# Reading the interface between a minibinder and an AadA domain protein

The surface this binder covers is part helix and part loop. Its helices offer a hydrophobic patch bordered by an arginine and a lysine, and its loops add a mix of nonpolar and polar groups. It belongs to our target, the adenylyltransferase AadA C-terminal domain-containing protein from Morganella.

Target sequence: MPLLNGDAAVIFDAVPQTDLKRAFSATLAQWNTPEDWENDECNIILALSRIAYTLTTWHIASKADAAAWLAESISDPQLQQLLQAAKHSYLTGESFPVSDKQAISCCILSLRALCDEKLS

The starting minibinder, 85 residues long: MSLAEEVRKKAIEAFENGKYEKEFEDFVKEVEKETDDPIIKQFLHALDFFIELKGYGGKLVTKPFEHLLKSAVKYIEEKEKAENN

Predicted starting complex, target first:
Amino acid sequence: MPLLNGDAAVIFDAVPQTDLKRAFSATLAQWNTPEDWENDECNIILALSRIAYTLTTWHIASKADAAAWLAESISDPQLQQLLQAAKHSYLTGESFPVSDKQAISCCILSLRALCDEKLS
Amino acid sequence: MSLAEEVRKKAIEAFENGKYEKEFEDFVKEVEKETDDPIIKQFLHALDFFIELKGYGGKLVTKPFEHLLKSAVKYIEEKEKAENN
Repeated sequence: MPLLNGDAAVIFDAVPQTDLKRAFSATLAQWNTPEDWENDECNIILALSRIAYTLTTWHIASKADAAAWLAESISDPQLQQLLQAAKHSYLTGESFPVSDKQAISCCILSLRALCDEKLS
Repeated sequence: MSLAEEVRKKAIEAFENGKYEKEFEDFVKEVEKETDDPIIKQFLHALDFFIELKGYGGKLVTKPFEHLLKSAVKYIEEKEKAENN
């Protein structure tokens, strides 16, 4: 039988939630302006999805599952579209569309604000 | 090289050197296609998450990463033994 039975909650016996919160906070603090996510937009959107998922559920999800979960949780269609595009790029290796820089900035800042609120 | 040894080597390389992060991500995608064990998937995604946090400057992740890696490798090793018996 495996040493870690059940779900992701067993992983947190090895990784205390307070340690994870501090790492999340340090990570989020680096994403303030477009220069911080230039050429990394898809990865950062996926990371924000995983952080939001873990802060909400205390489980660890894949990048694809976290993005899908978050897209279903958010009512804003533009955010939903960007989350689904990030998931698609991750699963297929296809390029993430970055032409709408304002939409991407709004997405990243909105998701960061959601995560910051859960850390407060 | 066994899956457990591959996980240990690739996770440490990616955690210590950000240029291997993409390689670890690709490794997780490939293993995910070939395993139906949800616990292995959970461990690989958790390792990938900690590697990602480290790459963004998460300085408080080293000890938790080491504990997670030890647990992941042990689980995979024990599963491989059971499957070979």

Every structure and binding outcome here comes from a model's prediction, with nothing measured.

The binder lays its helix 3 across this surface, with helices 2 and 4 also making contact. We compare each mutant with the current lead, the best design up to that point, and carry a mutation forward only if it ranks better.

## The middle of helix 3

Q: Binder Asp48 forms salt bridges with target Arg50 and Lys63. What happens when we change aspartate 48 to tyrosine?

A: The mutant ranks worse, so the starting design remains the current lead. The tyrosine rests against Lys63 and hydrogen bonds to it, but both salt bridges are gone. Among other shifts, binder Glu25 loses its own bridge to Lys63. A bulky ring that leaves Arg50 unengaged probably suits this polar spot poorly.

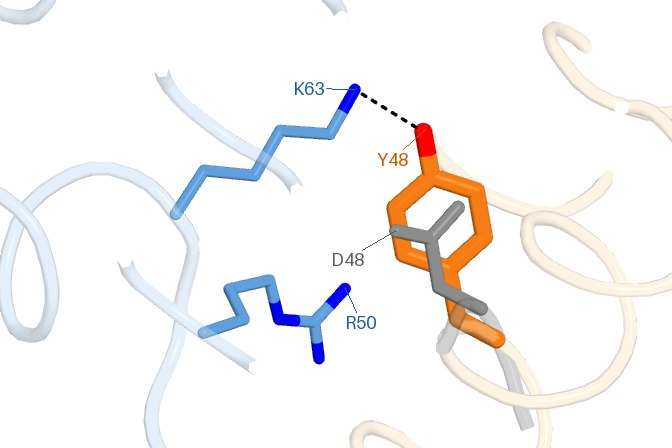
Aspartate 48 to tyrosine, with the old side chain in gray, the new one in orange, and target Arg50 and Lys63 in blue. The close-ups each come from a single predicted structure, whose polar contacts are dashed; some don't hold up in repeat predictions, and the text doesn't count them.

Q: Binder Phe50 leans on target Leu20. How does a larger ring fare, with phenylalanine 50 to tryptophan?

A: It ranks about the same, and Phe50 stays. The tryptophan keeps Leu20 and also reaches target Ala23. There appears to be room for it, but little reward for filling that room.

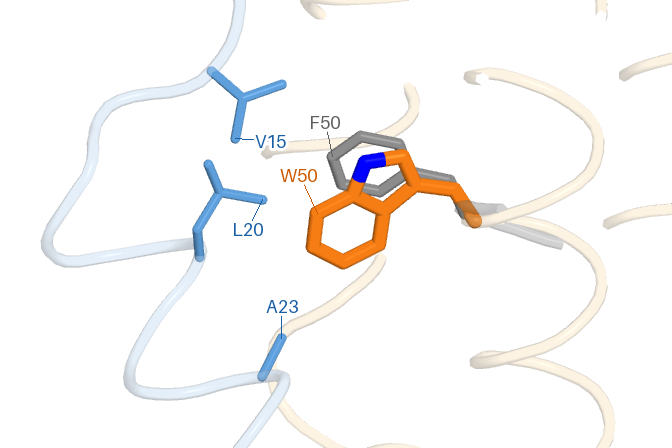
Phenylalanine 50 to tryptophan, beside target Val15, Leu20 and Ala23.

Q: Binder Leu53 sits against target Phe24 and Thr27. What do you expect from leucine 53 to arginine?

A: This one ranks far worse and is dropped. The arginine only grazes target Phe24, Thr27, Ala47 and Ile51. The likely trouble is that snug packing gives way to a charge in largely nonpolar surroundings, where nothing repays the cost of taking it out of water.

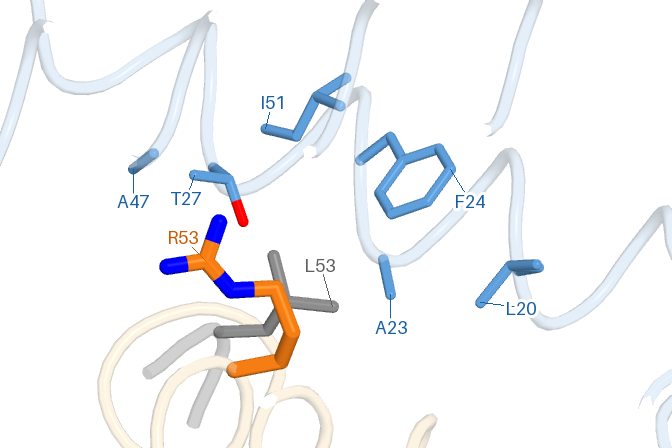
Leucine 53 to arginine, among target residues including Phe24, Thr27, Ala47 and Ile51.

## Helix 4 and the start of helix 3

Q: On helix 4, binder His67 just brushes target Ala14. Where does histidine 67 to tryptophan land?

A: Roughly level with the current lead, so we keep His67. The tryptophan lies along the target loop at Ala14, Val15 and Pro16. Elsewhere, binder Glu21 gains a salt bridge to target Lys63, while binder Lys29 loses its hydrogen bond to the backbone of target Tyr90. More contact need not mean stronger predicted binding.

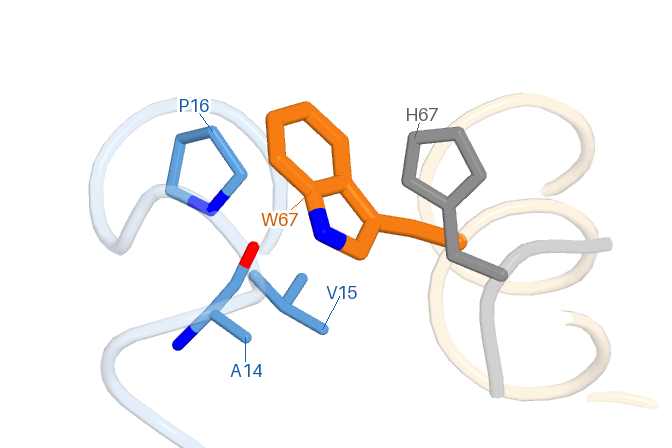
Histidine 67 to tryptophan, next to target Ala14, Val15 and Pro16.

Q: Early in helix 3, binder Gln42 makes only glancing contact with target Ala8. What comes of glutamine 42 to glutamate?

A: The mutant ranks far better and becomes the current lead, so Glu42 is carried forward. The glutamate settles against target Ile11, His59 and Ile60, hydrogen bonding to His59 and to the backbone of Ile60. Glutamine and glutamate have nearly the same shape, so the gain plausibly comes from the carboxylate, a strong hydrogen bond acceptor that can fasten onto this loop.

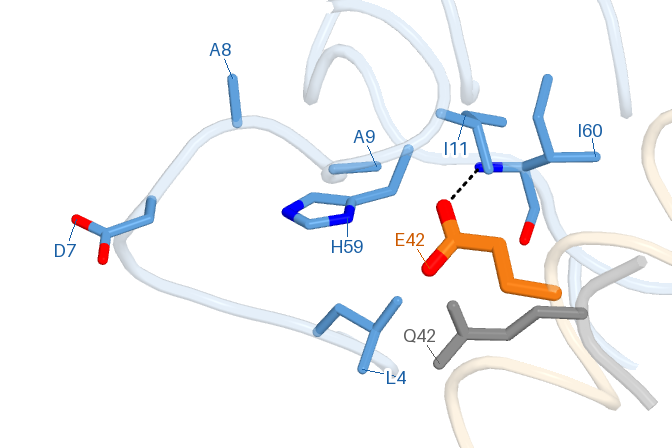
Glutamine 42 to glutamate, with target residues including Ala8, Ile11, His59 and Ile60.

Q: Next door, binder Phe43 touches target Ile11. Suppose we add a hydroxyl, changing phenylalanine 43 to tyrosine?

A: The ranking hardly moves, and Phe43 stays. Tyrosine meets Ile11 too, which suggests that the ring makes the contact and the hydroxyl adds little.

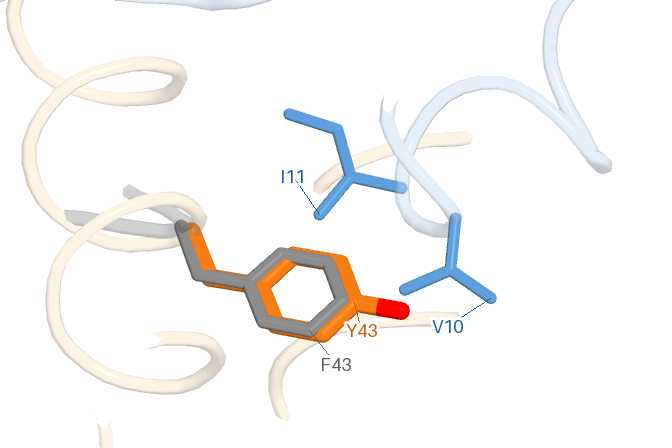
Phenylalanine 43 to tyrosine, near target Val10 and Ile11.

Q: Binder Glu42 lies against target Ile11, His59 and Ile60, with hydrogen bonds to His59 and the Ile60 backbone. How does glutamate 42 to phenylalanine compare?

A: It ranks far worse, and we keep the glutamate. The ring contacts target Leu4 and Ala8 instead. Its side chain cannot make those hydrogen bonds, and the new hydrophobic contacts apparently do not replace the hold on the His59 loop.

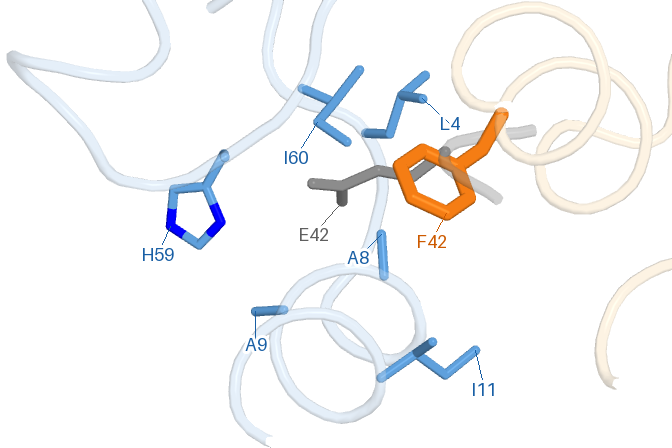
Glutamate 42 to phenylalanine, with target residues including Leu4, Ala8, His59 and Ile60.

Q: Back on helix 4, binder Leu60 rests on target Arg22 and Ala26. What follows from leucine 60 to alanine?

A: The mutant ranks better, giving a current lead with both Glu42 and Ala60. The alanine only skims target Asp19, Arg22, Ala23 and Ala26. However, binder Leu53 now meets target Ile51, and binder His67 meets target Pro16. Perhaps the smaller side chain lets neighboring parts of the binder seat more closely.

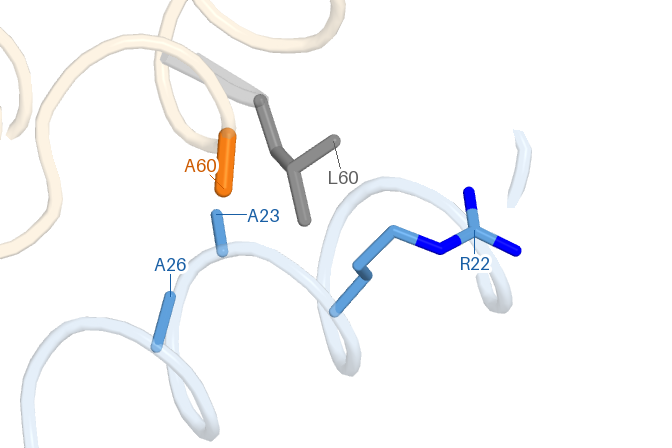
Leucine 60 to alanine, opposite target Arg22, Ala23 and Ala26.

Q: Binder Glu42 now touches target Met1, Ile11 and Ile60, and still hydrogen bonds to His59 and the Ile60 backbone. What about a ring with a polar tip, glutamate 42 to tyrosine?

A: Tyrosine ranks far worse, so Glu42 remains. It contacts target Ala8 and Ile60 and even keeps a hydrogen bond to the Ile60 backbone, but it loses Met1, Ile11 and His59. Glutamine, phenylalanine and tyrosine all lack the negative charge and the bond to His59, so those features may be what sets glutamate apart.

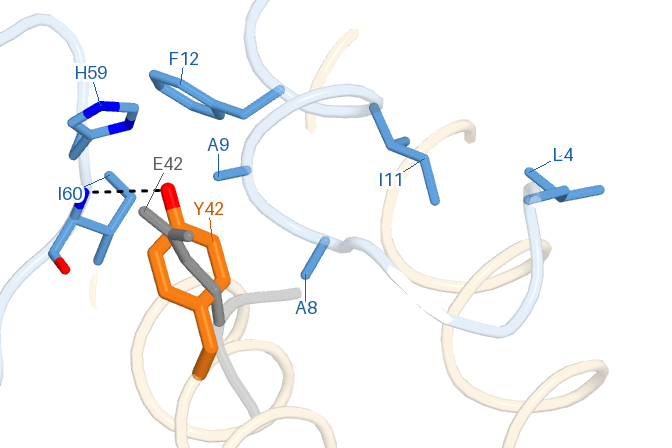
Glutamate 42 to tyrosine, with target residues including Ala8, Ile11, His59 and Ile60.

## Around target Arg50 and Lys63

Q: Binder Phe49 nestles among target Phe24, Arg50, Ile51 and Ile60. What is your guess for phenylalanine 49 to asparagine?

A: It ranks about the same and is not carried forward. The asparagine retains only the contact with Arg50. Losing so much hydrophobic packing would usually cost something, and the contacts do not explain why it is tolerated here.

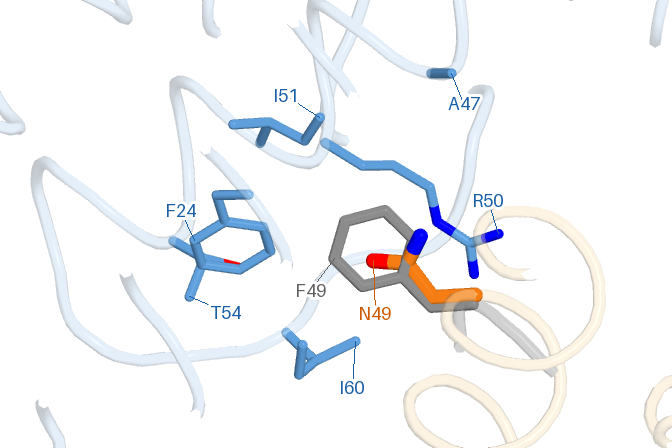
Phenylalanine 49 to asparagine, among target residues including Phe24, Arg50, Ile51 and Ile60.

Q: Binder His45 touches target Met1 and Ser62, and its backbone hydrogen bonds to target Arg50. How does histidine 45 to asparagine do?

A: Neither appreciably better nor worse, so His45 stays. The Met1 and Ser62 contacts disappear while the backbone bond survives, suggesting that the histidine ring contributes little.

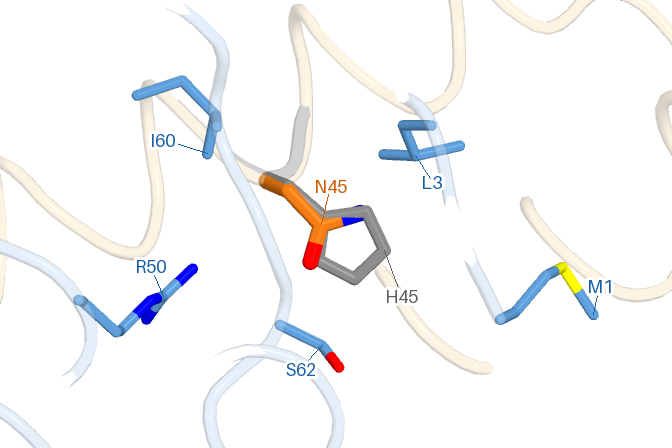
Histidine 45 to asparagine, with target residues including Met1, Arg50 and Ser62.

Q: In the current lead, binder Glu52 forms a salt bridge with target Lys63. What if we shorten it, glutamate 52 to aspartate?

A: The two designs rank about equally, and we retain Glu52. Aspartate loses the bridge and scarcely reaches target Ala47 and Lys63. The loss may be cheap because binder Glu25 still pairs with that lysine.

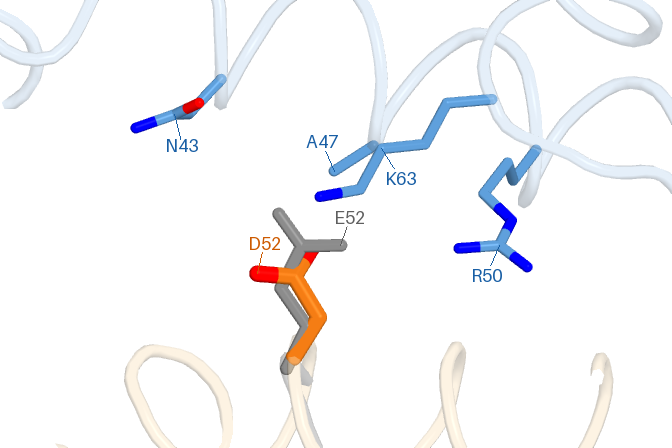
Glutamate 52 to aspartate, near target Asn43, Ala47, Arg50 and Lys63.

Q: Binder Asp48 at this stage makes its salt bridge with target Arg50 alone. Where does aspartate 48 to glutamine fall?

A: It ranks on a par with the current lead, which keeps Asp48. Glutamine replaces the salt bridge with a hydrogen bond to Arg50. Recall that tyrosine, tested in the starting design, loses Arg50 and ranks worse. A polar link to this arginine may therefore matter more than the charge itself.

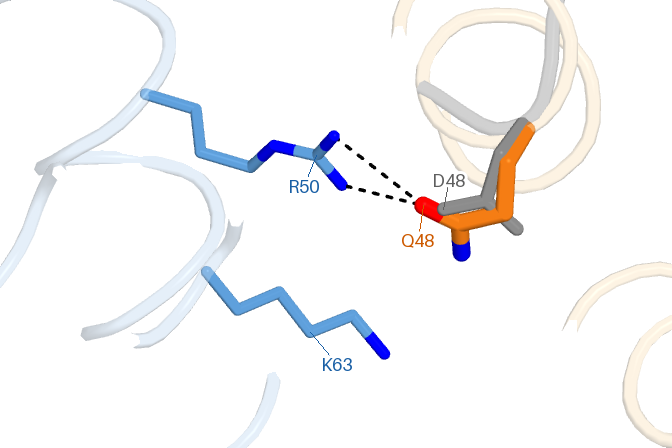
Aspartate 48 to glutamine, beside target Arg50 and Lys63.

## Facing the target's N-terminal stretch

Q: On helix 2, binder Glu32 has faint contact with target Met1. What does glutamate 32 to isoleucine do?

A: The ranking is essentially unchanged, and Glu32 stays. The isoleucine finds no lasting contact with the target, so this position probably lies outside the working interface.

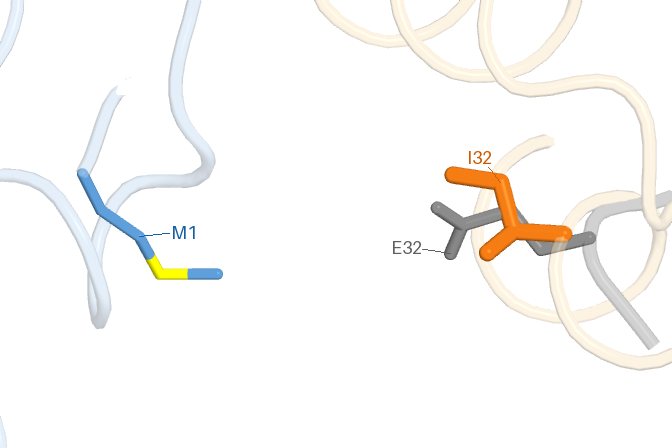
Glutamate 32 to isoleucine, shown with target Met1.

Q: Return to binder His45, with its side chain by target Met1 and Ser62 and its backbone bonded to target Arg50. How does histidine 45 to aspartate rank?

A: About even, and the mutation is set aside. The aspartate touches target Ile60 and keeps the backbone bond, without forming a salt bridge to Arg50. Histidine, asparagine and aspartate all preserve that backbone bond, which may be why they rank alike.

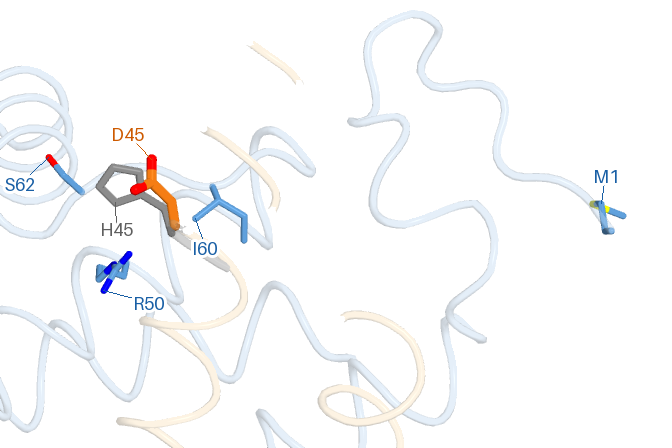
Histidine 45 to aspartate, with target Met1, Arg50, Ile60 and Ser62.

Q: Near the beginning of helix 3, binder Ile39 lies against target Val10. What happens with isoleucine 39 to proline?

A: The mutant ranks much like the current lead, so Ile39 remains. Proline gives up Val10 and only brushes target Ile11. The Val10 contact seems dispensable, and proline is often tolerated in the first turn of a helix.

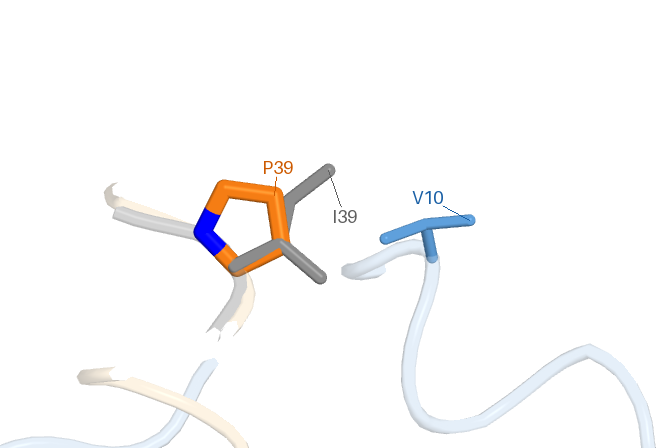
Isoleucine 39 to proline, beside target Val10.

## The whole interface

The best design combines glutamine 42 to glutamate with leucine 60 to alanine. It ranks far better than the start, and its interface is predicted with confidence.

Final sequence: MSLAEEVRKKAIEAFENGKYEKEFEDFVKEVEKETDDPIIKEFLHALDFFIELKGYGGKAVTKPFEHLLKSAVKYIEEKEKAENN

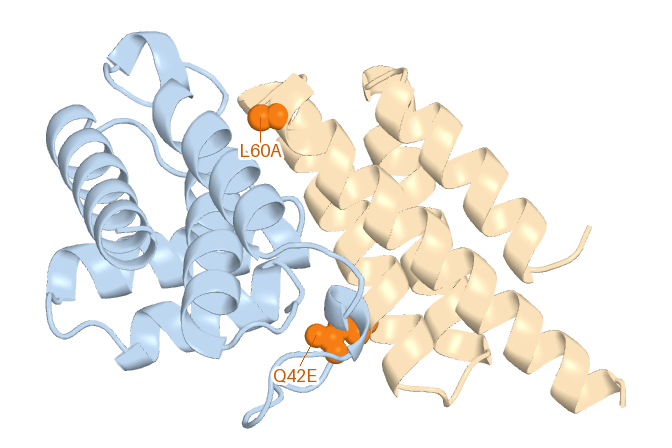
The final complex, with the target in pale blue, the binder in pale orange, and the changed side chains, Glu42 and Ala60, as orange spheres.

What does this target want from a binder? Above all, the predictions favor glutamate at binder position 42, hydrogen bonded to target His59 and the backbone of Ile60. At position 53 they favor a hydrophobic side chain, here leucine, against target Phe24 and Ile51. They prefer small alanine to leucine at binder position 60, and at position 48 a polar partner for target Arg50, either aspartate or glutamine.

Binder positions 32, 39, 43, 45, 49, 50, 52 and 67 tolerate the single mutations tried, without clear gain. Binder Glu25 and Tyr56 also sit in the modelled interface, as do Lys63, Pro64 and Leu68 of the binder's helix 4, but their importance is untested. The choices the predictions argue against are a neutral amide or an aromatic ring at binder position 42, arginine in the hydrophobic patch at 53, and tyrosine at 48.